A binder for this site on HigA, a bacterial addiction module antidote protein, faced a problem of mixed chemistry. The target's helices presented aliphatic and aromatic side chains right beside a glutamate and several polar groups. Covering such a hydrophobic patch is generally favorable, but any polar neighbor that loses its water in the process needs a new hydrogen-bond partner.

The target sequence was: MSRPAVHPGKILAGELLQLGVSPTELSRLINVPPNRITQIIHGRRNITGDTALRLGHWFRNSAQFWLNLQSAYDISLAEEKAGDEIEKLPVRGDPANTSESPHQRRKMGGGR

The starting binder, a nanobody, was: EVQLVESGGGVVQPGRSLRLSCAASGFSLNDFSMHWVRQAPGKGLEWIGNILLSTYRDYNPSLKSLVTISRDDSTNTLYLQMNSLRAEDTAIYYCARDEFLSFDIDYFDYWGKGTLVTVSS

Structure prediction before any mutation:
Amino acid sequence: MSRPAVHPGKILAGELLQLGVSPTELSRLINVPPNRITQIIHGRRNITGDTALRLGHWFRNSAQFWLNLQSAYDISLAEEKAGDEIEKLPVRGDPANTSESPHQRRKMGGGR
Amino acid sequence: EVQLVESGGGVVQPGRSLRLSCAASGFSLNDFSMHWVRQAPGKGLEWIGNILLSTYRDYNPSLKSLVTISRDDSTNTLYLQMNSLRAEDTAIYYCARDEFLSFDIDYFDYWGKGTLVTVSS
């Protein structure tokens, strides 16, 4: 299944627009510098553990949700940039690189 | 106990609309990506779309003009609105939870039993 990658800032921006809450107001509510939220919304800053905890608190959901969004985006971006190159790298148990049994050389592709 | 229960399927005539429901229990919709997937007779699984939080929705491009995903937080229920139904829309429709936001159907961790939609004249 083909999956679109989206920066978590786009999701955050949509939620704030629906709630009528500005990025500056959110920054004040969760006690972070104003540009942290605007940079996240514009895709220029990643969500870290500290920000995820603060967003989870305010949105009444888990910090893990926000970090999972960030991780999915990071992987998608890395695949776009280097996916073809990475697919050519050896896998553990590849008979061309080891004397291991071919029956042990089974690996699912990771990043796509 | 995590459960997903689809409902609203049945026999409908071509050109009509139908809304399916997915009642979720044991978890908050705010913590996961929720997906609709269908399987036509003799075919593989086809991803319909997903919803994240209240506002982010993404759809299979081939179905985008025909479907809308929504949710009701007060009842913890996910919906699929389908319009202008065609015979090829006959399928079992599933809702599914994506715990790790993988967006990979092979890694959705909970599935409902499905609800059958038959589009027939």
């Amino acid at each position: 299944m083909s999956r679109p990658a989206v920066h978590p800032g786009k999701i955050l921006a949509g939620e704030l627009l629906q709630l009528g809450v500005s990025p500056t107001e959110l920054s004040r509510l969760i006690n972070v510098p104003p540009n942290r939220i605007t940079q996240i919304i514009h895709g220029r800053r990643n969500i870290t553990g500290d920000t995820a905890l603060r967003l989870g608190h305010w949105f009444r959901n888990s910090a893990q949700f926000w970090l999972n969004l960030q991780s999915a985006y990071d992987i998608s971006l890395a695949e776009e940039k280097a996916g073809d190159e990475i697919e050519k790298l050896p896998v553990r148990g590849d008979p061309a690189n080891t004397s291991e049994s071919p029956h042990q050389r089974r690996k699912m592709g990771g990043g796509r | 106990e995590v459960q997903l229960v689809e409902s609203g399927g049945g026999v409908v005539q071509p050109g009509r609309s139908l809304r399916l429901s997915c009642a979720a229990s044991g978890f908050s919709l705010n913590d996961f990506s929720m997906h609709w997937v269908r399987q036509a007779p003799g075919k593989g699984l086809e991803w319909i779309g997903n919803i994240l939080l209240s506002t982010y929705r993404d759809y299979n491009p081939s179905l985008k003009s025909l479907v809308t995903i929504s949710r009701d937080d007060s009842t913890n229920t996910l919906y699929l609105q389908m319009n202008s139904l065609r015979a090829e829309d006959t399928a079992i429709y599933y809702c599914a939870r994506d715990e790790f936001l993988s967006f990979d159907i092979d890694y959705f961790d909970y599935w409902g039993k499905g609800t059958l939609v038959t589009v027939s004249s």

All structures and binding effects described here were inferred by computation, not observed in experiments. Residues are numbered sequentially along each chain, not by an antibody scheme.

In the starting model, the binder's CDR2 loop laid Leu52, Leu53 and Tyr56 across a patch that included target Ile11 and Phe65, while binder Ser54 and Thr55 hydrogen-bonded to target Glu15. CDR1 met target Asn61 and Ser62, and CDR3 reached both the helix bearing target Asn68 and the target's N-terminus.

The first candidate carried p.Leu52Ile in CDR2, and the modelled interaction got stronger. Leucine had rested against target Ile11, Phe65 and Leu69; isoleucine kept Ile11 and Phe65 but let go of Leu69. Elsewhere, the backbone of binder Glu99 gained a hydrogen bond to target Asn68. Isoleucine is as hydrophobic as leucine but branches nearer the backbone, which may have seated the loops more comfortably. The change was carried forward.

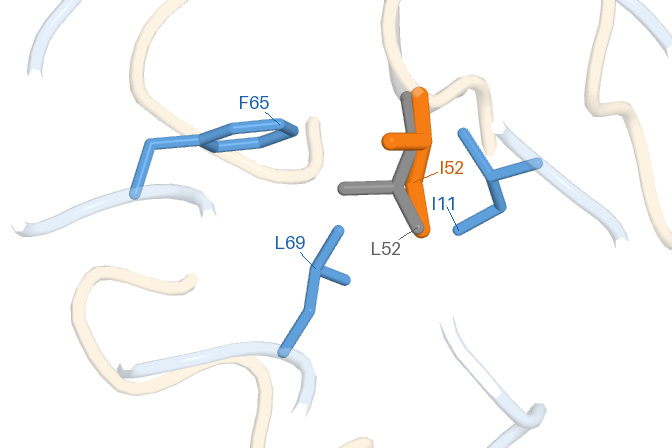
The p.Leu52Ile change, with the old side chain in gray, the new one in orange, and target Ile11, Phe65 and Leu69 in blue. In every panel, a dashed line is a polar contact in that particular model; some don't hold up in repeat predictions, and the text doesn't count them.

In CDR3, p.Glu99Asp was predicted to be tolerated, without benefit. The backbone hydrogen bond to target Asn68 faded to a glancing contact, while binder Asn50 gained a hydrogen bond to target Arg3. The loss and the gain may have offset each other, and Glu99 stayed.

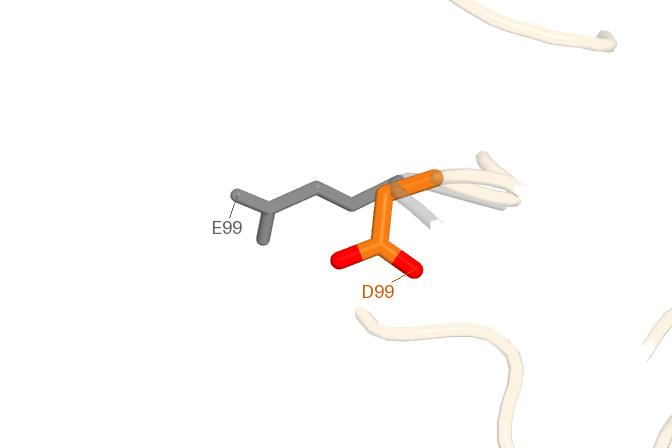
Close-up of p.Glu99Asp, with no target residue near enough to be drawn.

Also in CDR3, p.Leu101Gln left the modelled interaction about as strong as before. Leucine had lain against target Phe65, Asn68 and Leu69, whereas the more polar glutamine retained only Leu69. The contacts did not explain why that loss cost so little. The change was not kept.

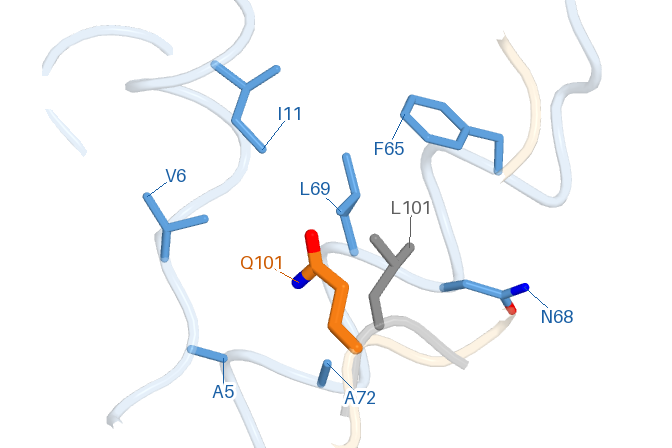
The p.Leu101Gln change among target residues including Phe65, Asn68 and Leu69.

At the same position, p.Leu101Phe was predicted to improve binding. Phenylalanine touched the same target residues as leucine, Phe65, Asn68 and Leu69, and its binder neighbor Phe100 now settled against target Asn68 too. A broad, rigid ring plausibly covered this face of the helix more fully than leucine or glutamine could. The best design so far now held Ile52 and Phe101.

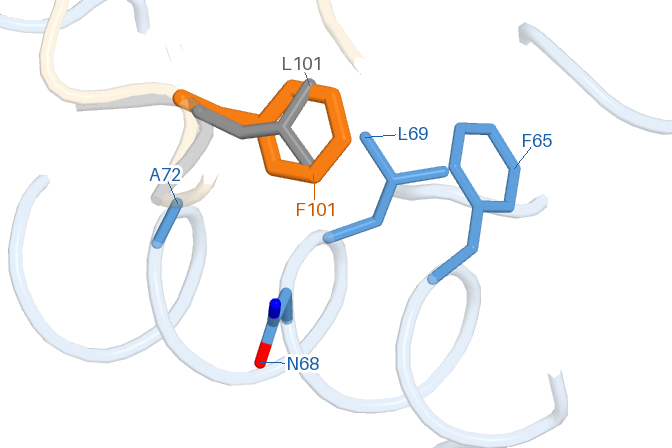
The p.Leu101Phe change beside target Phe65, Asn68, Leu69 and Ala72.

For p.Ser54Thr in CDR2, the predicted effect was neutral. Threonine preserved the backbone hydrogen bond to target Glu15 and added side-chain bonds to target Glu15 and Gln18. Such bonds often just replace those made with water, which could explain the lack of benefit. Ser54 was retained.

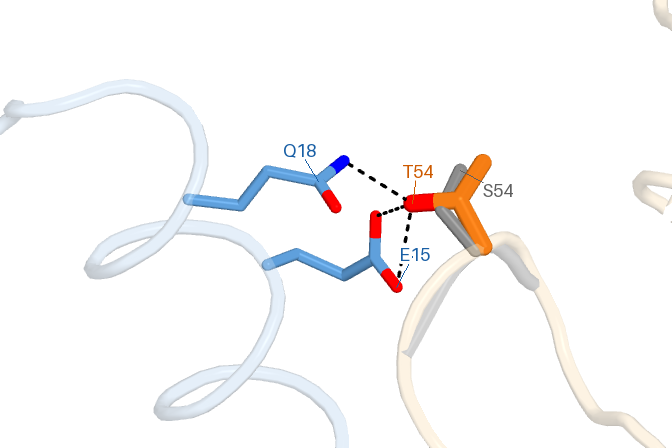
Close-up of p.Ser54Thr with target Glu15 and Gln18.

The next candidate combined p.Ile52Tyr/p.Leu53Lys in CDR2, and the modelled interaction got much weaker. Binder Ile52 had contacted target Ile11 and Phe65, and binder Leu53 had leaned on target Glu15, Phe65 and Trp66. The variant could not be placed reliably, so its contacts were unknown. A bulky ring might have crowded the patch, or a charge might have been costly to bury there, but the effects could not be separated. Both changes were dropped.

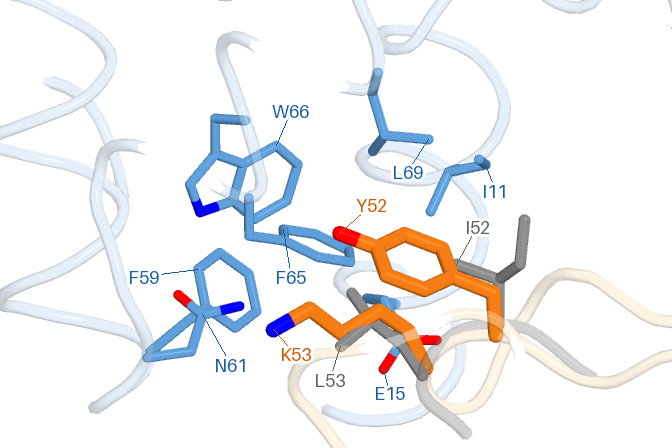
The p.Ile52Tyr/p.Leu53Lys variant laid onto the earlier design's pose, near target Ile11, Glu15, Phe65 and Trp66.

With p.Glu99Gln in CDR3, predicted binding was essentially unchanged. Glutamine removed the charge but kept the side chain's length, and the hydrogen bond to target Asn68 survived. Because that bond came from the binder's backbone, the charge probably mattered little. The best design so far kept Glu99.

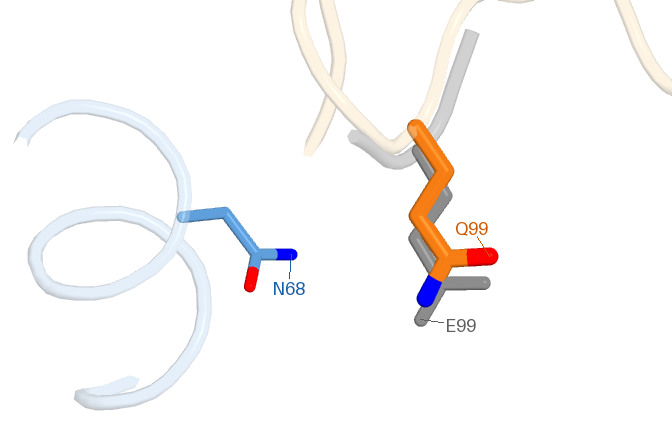
The p.Glu99Gln change next to target Asn68.

Back in CDR2, p.Leu53Ile was predicted to impair binding. Isoleucine maintained leucine's contacts with target Glu15, Phe65 and Trp66 and added target Ile11, while binder Ser54 gained hydrogen bonds to target Glu15 and Gln18. These additions did not account for the result. Branching near the backbone may have fitted less well here than at binder position 52, and Leu53 remained.

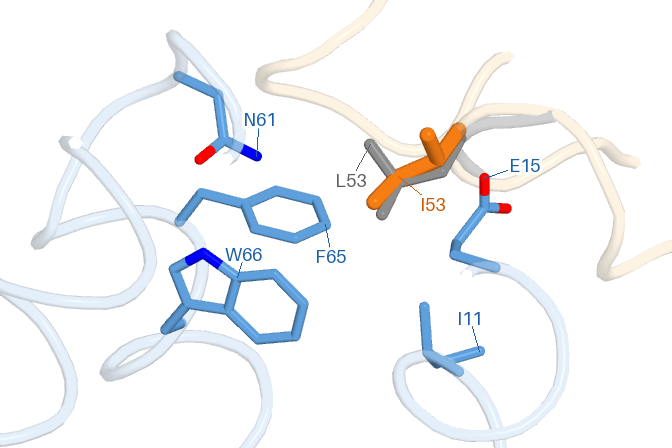
Close-up of p.Leu53Ile with target Ile11, Glu15, Phe65 and Trp66.

One residue earlier, p.Ile52Ser had a strongly negative predicted effect. Where isoleucine had nestled against target Ile11 and Phe65, the small, polar serine only grazed target Glu15. As the sole change in this candidate, it suggested that the interface depended on hydrophobic bulk at binder position 52. Ile52 was kept.

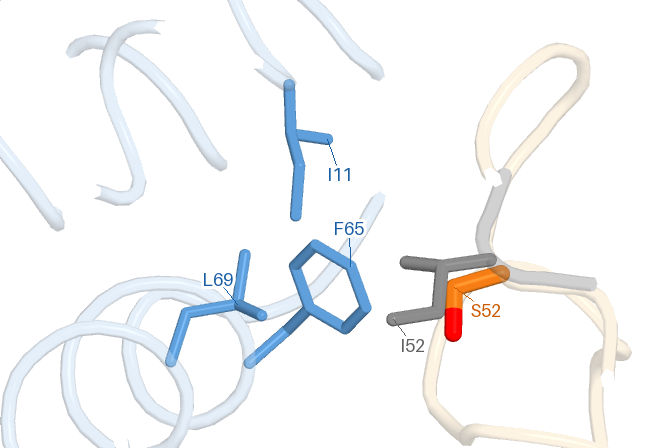
The p.Ile52Ser change facing target Ile11, Phe65 and Leu69.

The CDR2 pair p.Ile52Tyr/p.Leu53Arg was predicted to be severely damaging. The original residues had together covered target Ile11, Glu15, Phe65 and Trp66, but no dependable binding arrangement emerged for their replacements. Arginine, like lysine, could in principle pair with target Glu15, yet neither made a candidate containing Tyr52 work in the model. The shared tyrosine was a suspect, although it was never tried alone. The pair was discarded.

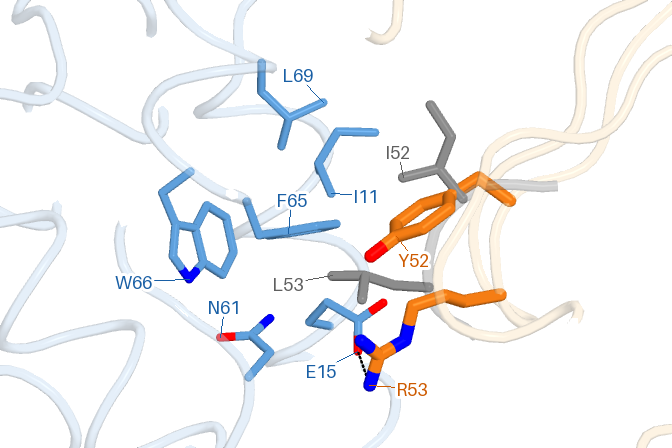
Close-up of p.Ile52Tyr/p.Leu53Arg with target residues including Ile11, Glu15, Phe65 and Trp66.

In CDR1, p.Asp31Phe made little difference to predicted binding. Aspartate had hydrogen-bonded to the backbone and side chain of target Ser62; phenylalanine instead lay against target Asn61 and Ser62. Binder Trp47, in the framework, also lost touch with target Met1. Surface contact apparently compensated for the lost bonds without surpassing them, so the change was not adopted.

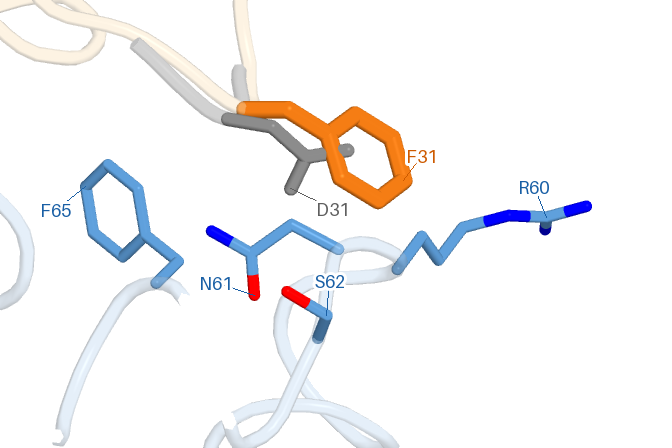
The p.Asp31Phe change beside target Arg60, Asn61, Ser62 and Phe65.

A candidate spanning CDR2 and CDR3, p.Tyr56Ile/p.Phe101Ile, made the modelled interaction far weaker. Binder position 56 kept target Ile11 but traded target Val6 for Lys10. Binder Ile101 still reached target Phe65, Asn68 and Leu69, although binder Phe100 came away from Asn68. A new hydrogen bond from binder Ser54 to target Glu15 did not rescue the design. Both changes replaced a ring with a smaller, branched group, so poorer coverage at either site could have been responsible. Neither was kept.

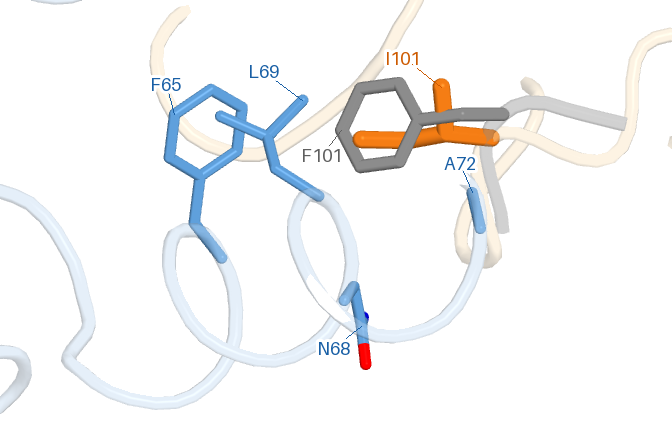
Close-up of p.Phe101Ile with target Phe65, Asn68, Leu69 and Ala72.

For p.Leu53Trp/p.Phe100Thr, again in CDR2 and CDR3, the predicted effect was negative. Tryptophan kept leucine's partners and extended to target Phe59 and Asn61, while the backbone of binder Asn30 lost its hydrogen bond to that same Asn61. Binder Thr100 merely brushed target Asn68 and Ala72, where phenylalanine had rested on Asn68. Binder Ser54 gained bonds to target Glu15 and Gln18. The large indole may have disturbed CDR1, or the missing CDR3 ring may have mattered; both changes were set aside.

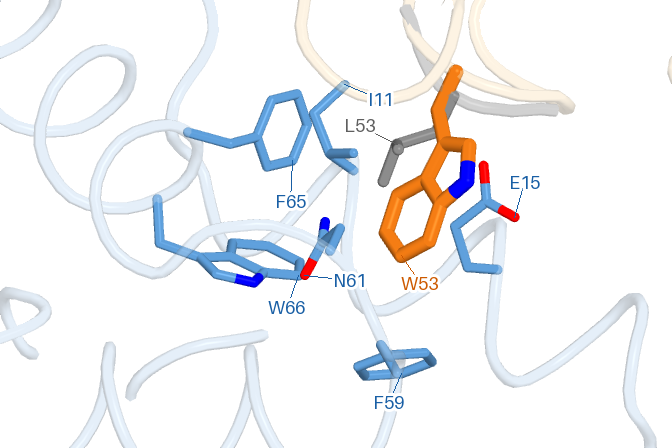
The p.Leu53Trp change among target residues including Phe59, Asn61, Phe65 and Trp66.

The CDR3 change p.Ser102Glu was predicted to be tolerated, with no gain. Serine had only skimmed target Arg3, and glutamate found no lasting partner at all. An opposite charge in the neighborhood was evidently not enough to produce a salt bridge in the model. Ser102 stayed.

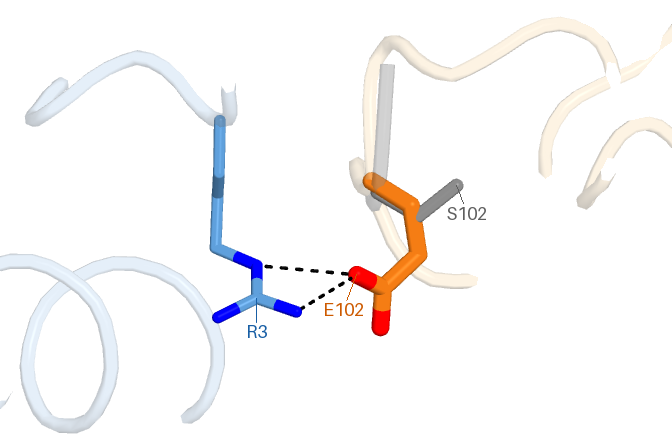
Close-up of p.Ser102Glu with target Arg3.

After p.Ser54Asn in CDR2, the modelled interaction was neither stronger nor weaker. The backbone hydrogen bond to target Glu15 persisted, and binder Thr55 added a bond to that glutamate's backbone. Serine, threonine and asparagine had now performed alike, suggesting that position 54 worked mainly through its main chain. The best design so far was unchanged.

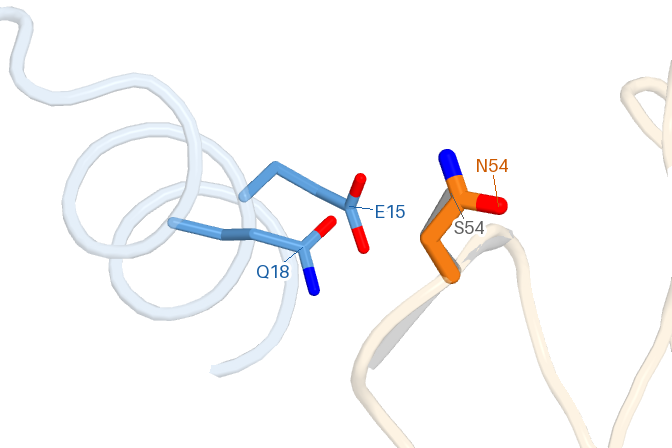
The p.Ser54Asn change near target Glu15 and Gln18.

Combining CDR2 and CDR3 changes in p.Leu53His/p.Phe101Ser was predicted to impair binding. Histidine hydrogen-bonded to target Glu15 and stayed against Glu15 and Phe65, but lost target Trp66. Serine held only target Leu69, giving up Phe65 and Asn68. Binder Asp31 lost a bond to target Ser62, and binder Phe100 left target Asn68. New contacts, from binder Ile52 to target Leu69 and from binder Phe103 to target Arg3 and Ala5, did not compensate. Reduced hydrophobic cover from either change was a plausible cause, and neither was carried forward.

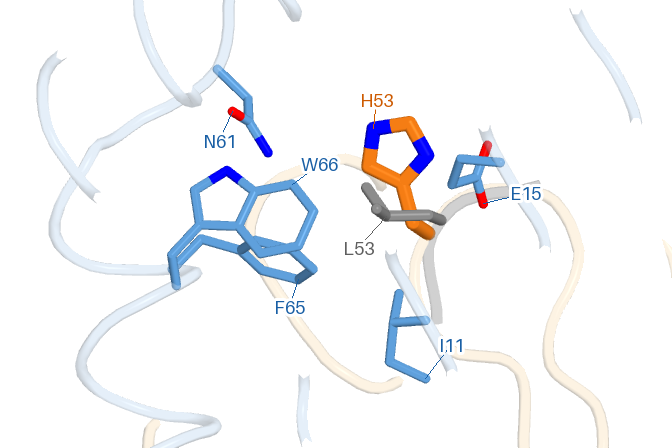
Close-up of p.Leu53His with target Ile11, Glu15, Phe65 and Trp66.

The candidate p.Asp31Asn/p.Tyr107Gly, in CDR1 and CDR3, was predicted to be advantageous. Asparagine preserved the hydrogen bonds to the backbone and side chain of target Ser62 and also lay against target Asn61. Binder position 107 had no persistent target contact as either tyrosine or glycine, so any contribution was presumably indirect, perhaps through the shape of CDR3. Neither change could be credited alone, and both entered the best design so far.

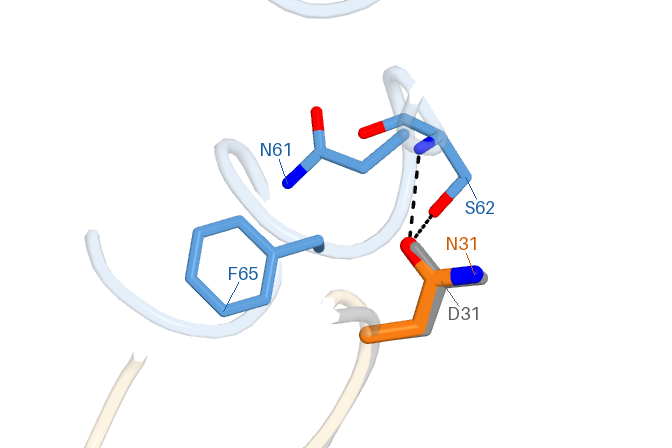
The p.Asp31Asn change beside target Asn61, Ser62 and Phe65.

In the same two loops, p.Asn31Asp/p.Phe103Gly had a neutral predicted effect. Restoring aspartate removed the contact with target Asn61 but kept the bonds to target Ser62, and glycine scarcely reached target Arg3, on which phenylalanine had rested. Unless the changes cancelled out, neither lost contact was crucial. That hinted at a role for binder Gly107 in the preceding gain without establishing one. Asn31 and Phe103 were retained.

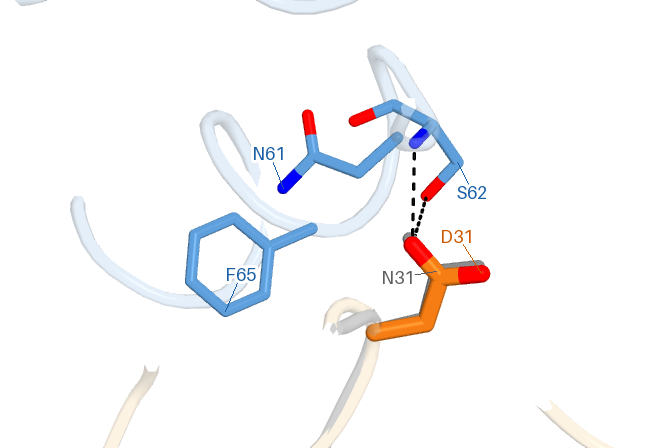
Close-up of p.Asn31Asp with target Asn61, Ser62 and Phe65.

The best design overall carried p.Asp31Asn/p.Leu52Ile/p.Leu101Phe/p.Tyr107Gly. Its modelled interaction was much stronger than that of the starting nanobody, and its interface was predicted with confidence.

Its sequence was: EVQLVESGGGVVQPGRSLRLSCAASGFSLNNFSMHWVRQAPGKGLEWIGNIILSTYRDYNPSLKSLVTISRDDSTNTLYLQMNSLRAEDTAIYYCARDEFFSFDIDGFDYWGKGTLVTVSS

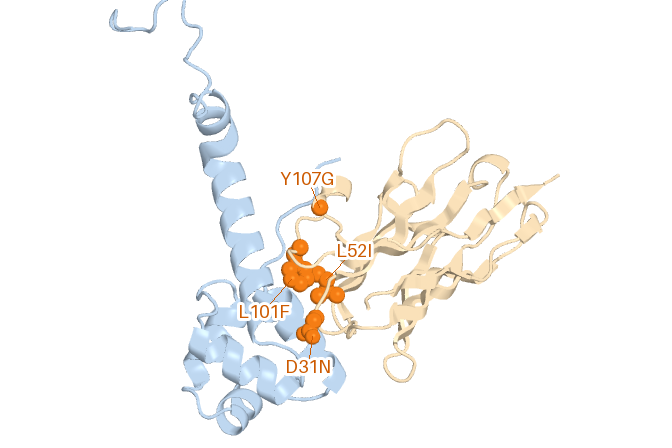
The whole final complex, with the target in pale blue, the binder in pale orange, and side chains that differ from the start as orange spheres.

Taken together, the predictions favored a binder that covered target Ile11, Phe65, Trp66 and Leu69 with closely fitted hydrophobic side chains. That meant isoleucine at binder position 52, leucine at 53 and phenylalanine at 101. Shape appeared to count alongside hydrophobicity, since the same leucine-to-isoleucine change had opposite predicted effects at adjacent positions. Binder Tyr56 and Phe100 seemed worth preserving, although each was replaced only together with another residue.

Around this core, the favored design supplied hydrogen bonds from binder Ser54 and Thr55 to target Glu15, from binder Asn30 and Asn31 to target Asn61 and Ser62, and from the backbone of binder Glu99 to target Asn68. Binder positions 54 and 99 accepted similar polar residues, and position 31 even accepted a ring, while Asn31 and Gly107 were favored as a pair.

The predictions argued against a small polar residue at binder position 52, against tyrosine there combined with a positive charge at 53, and against shrinking the rings at 56 and 101 together. Extra hydrogen bonds to target Glu15 and Gln18 brought no evident predicted gain, so the models favored fitting the hydrophobic core first and maintaining the polar contacts around it.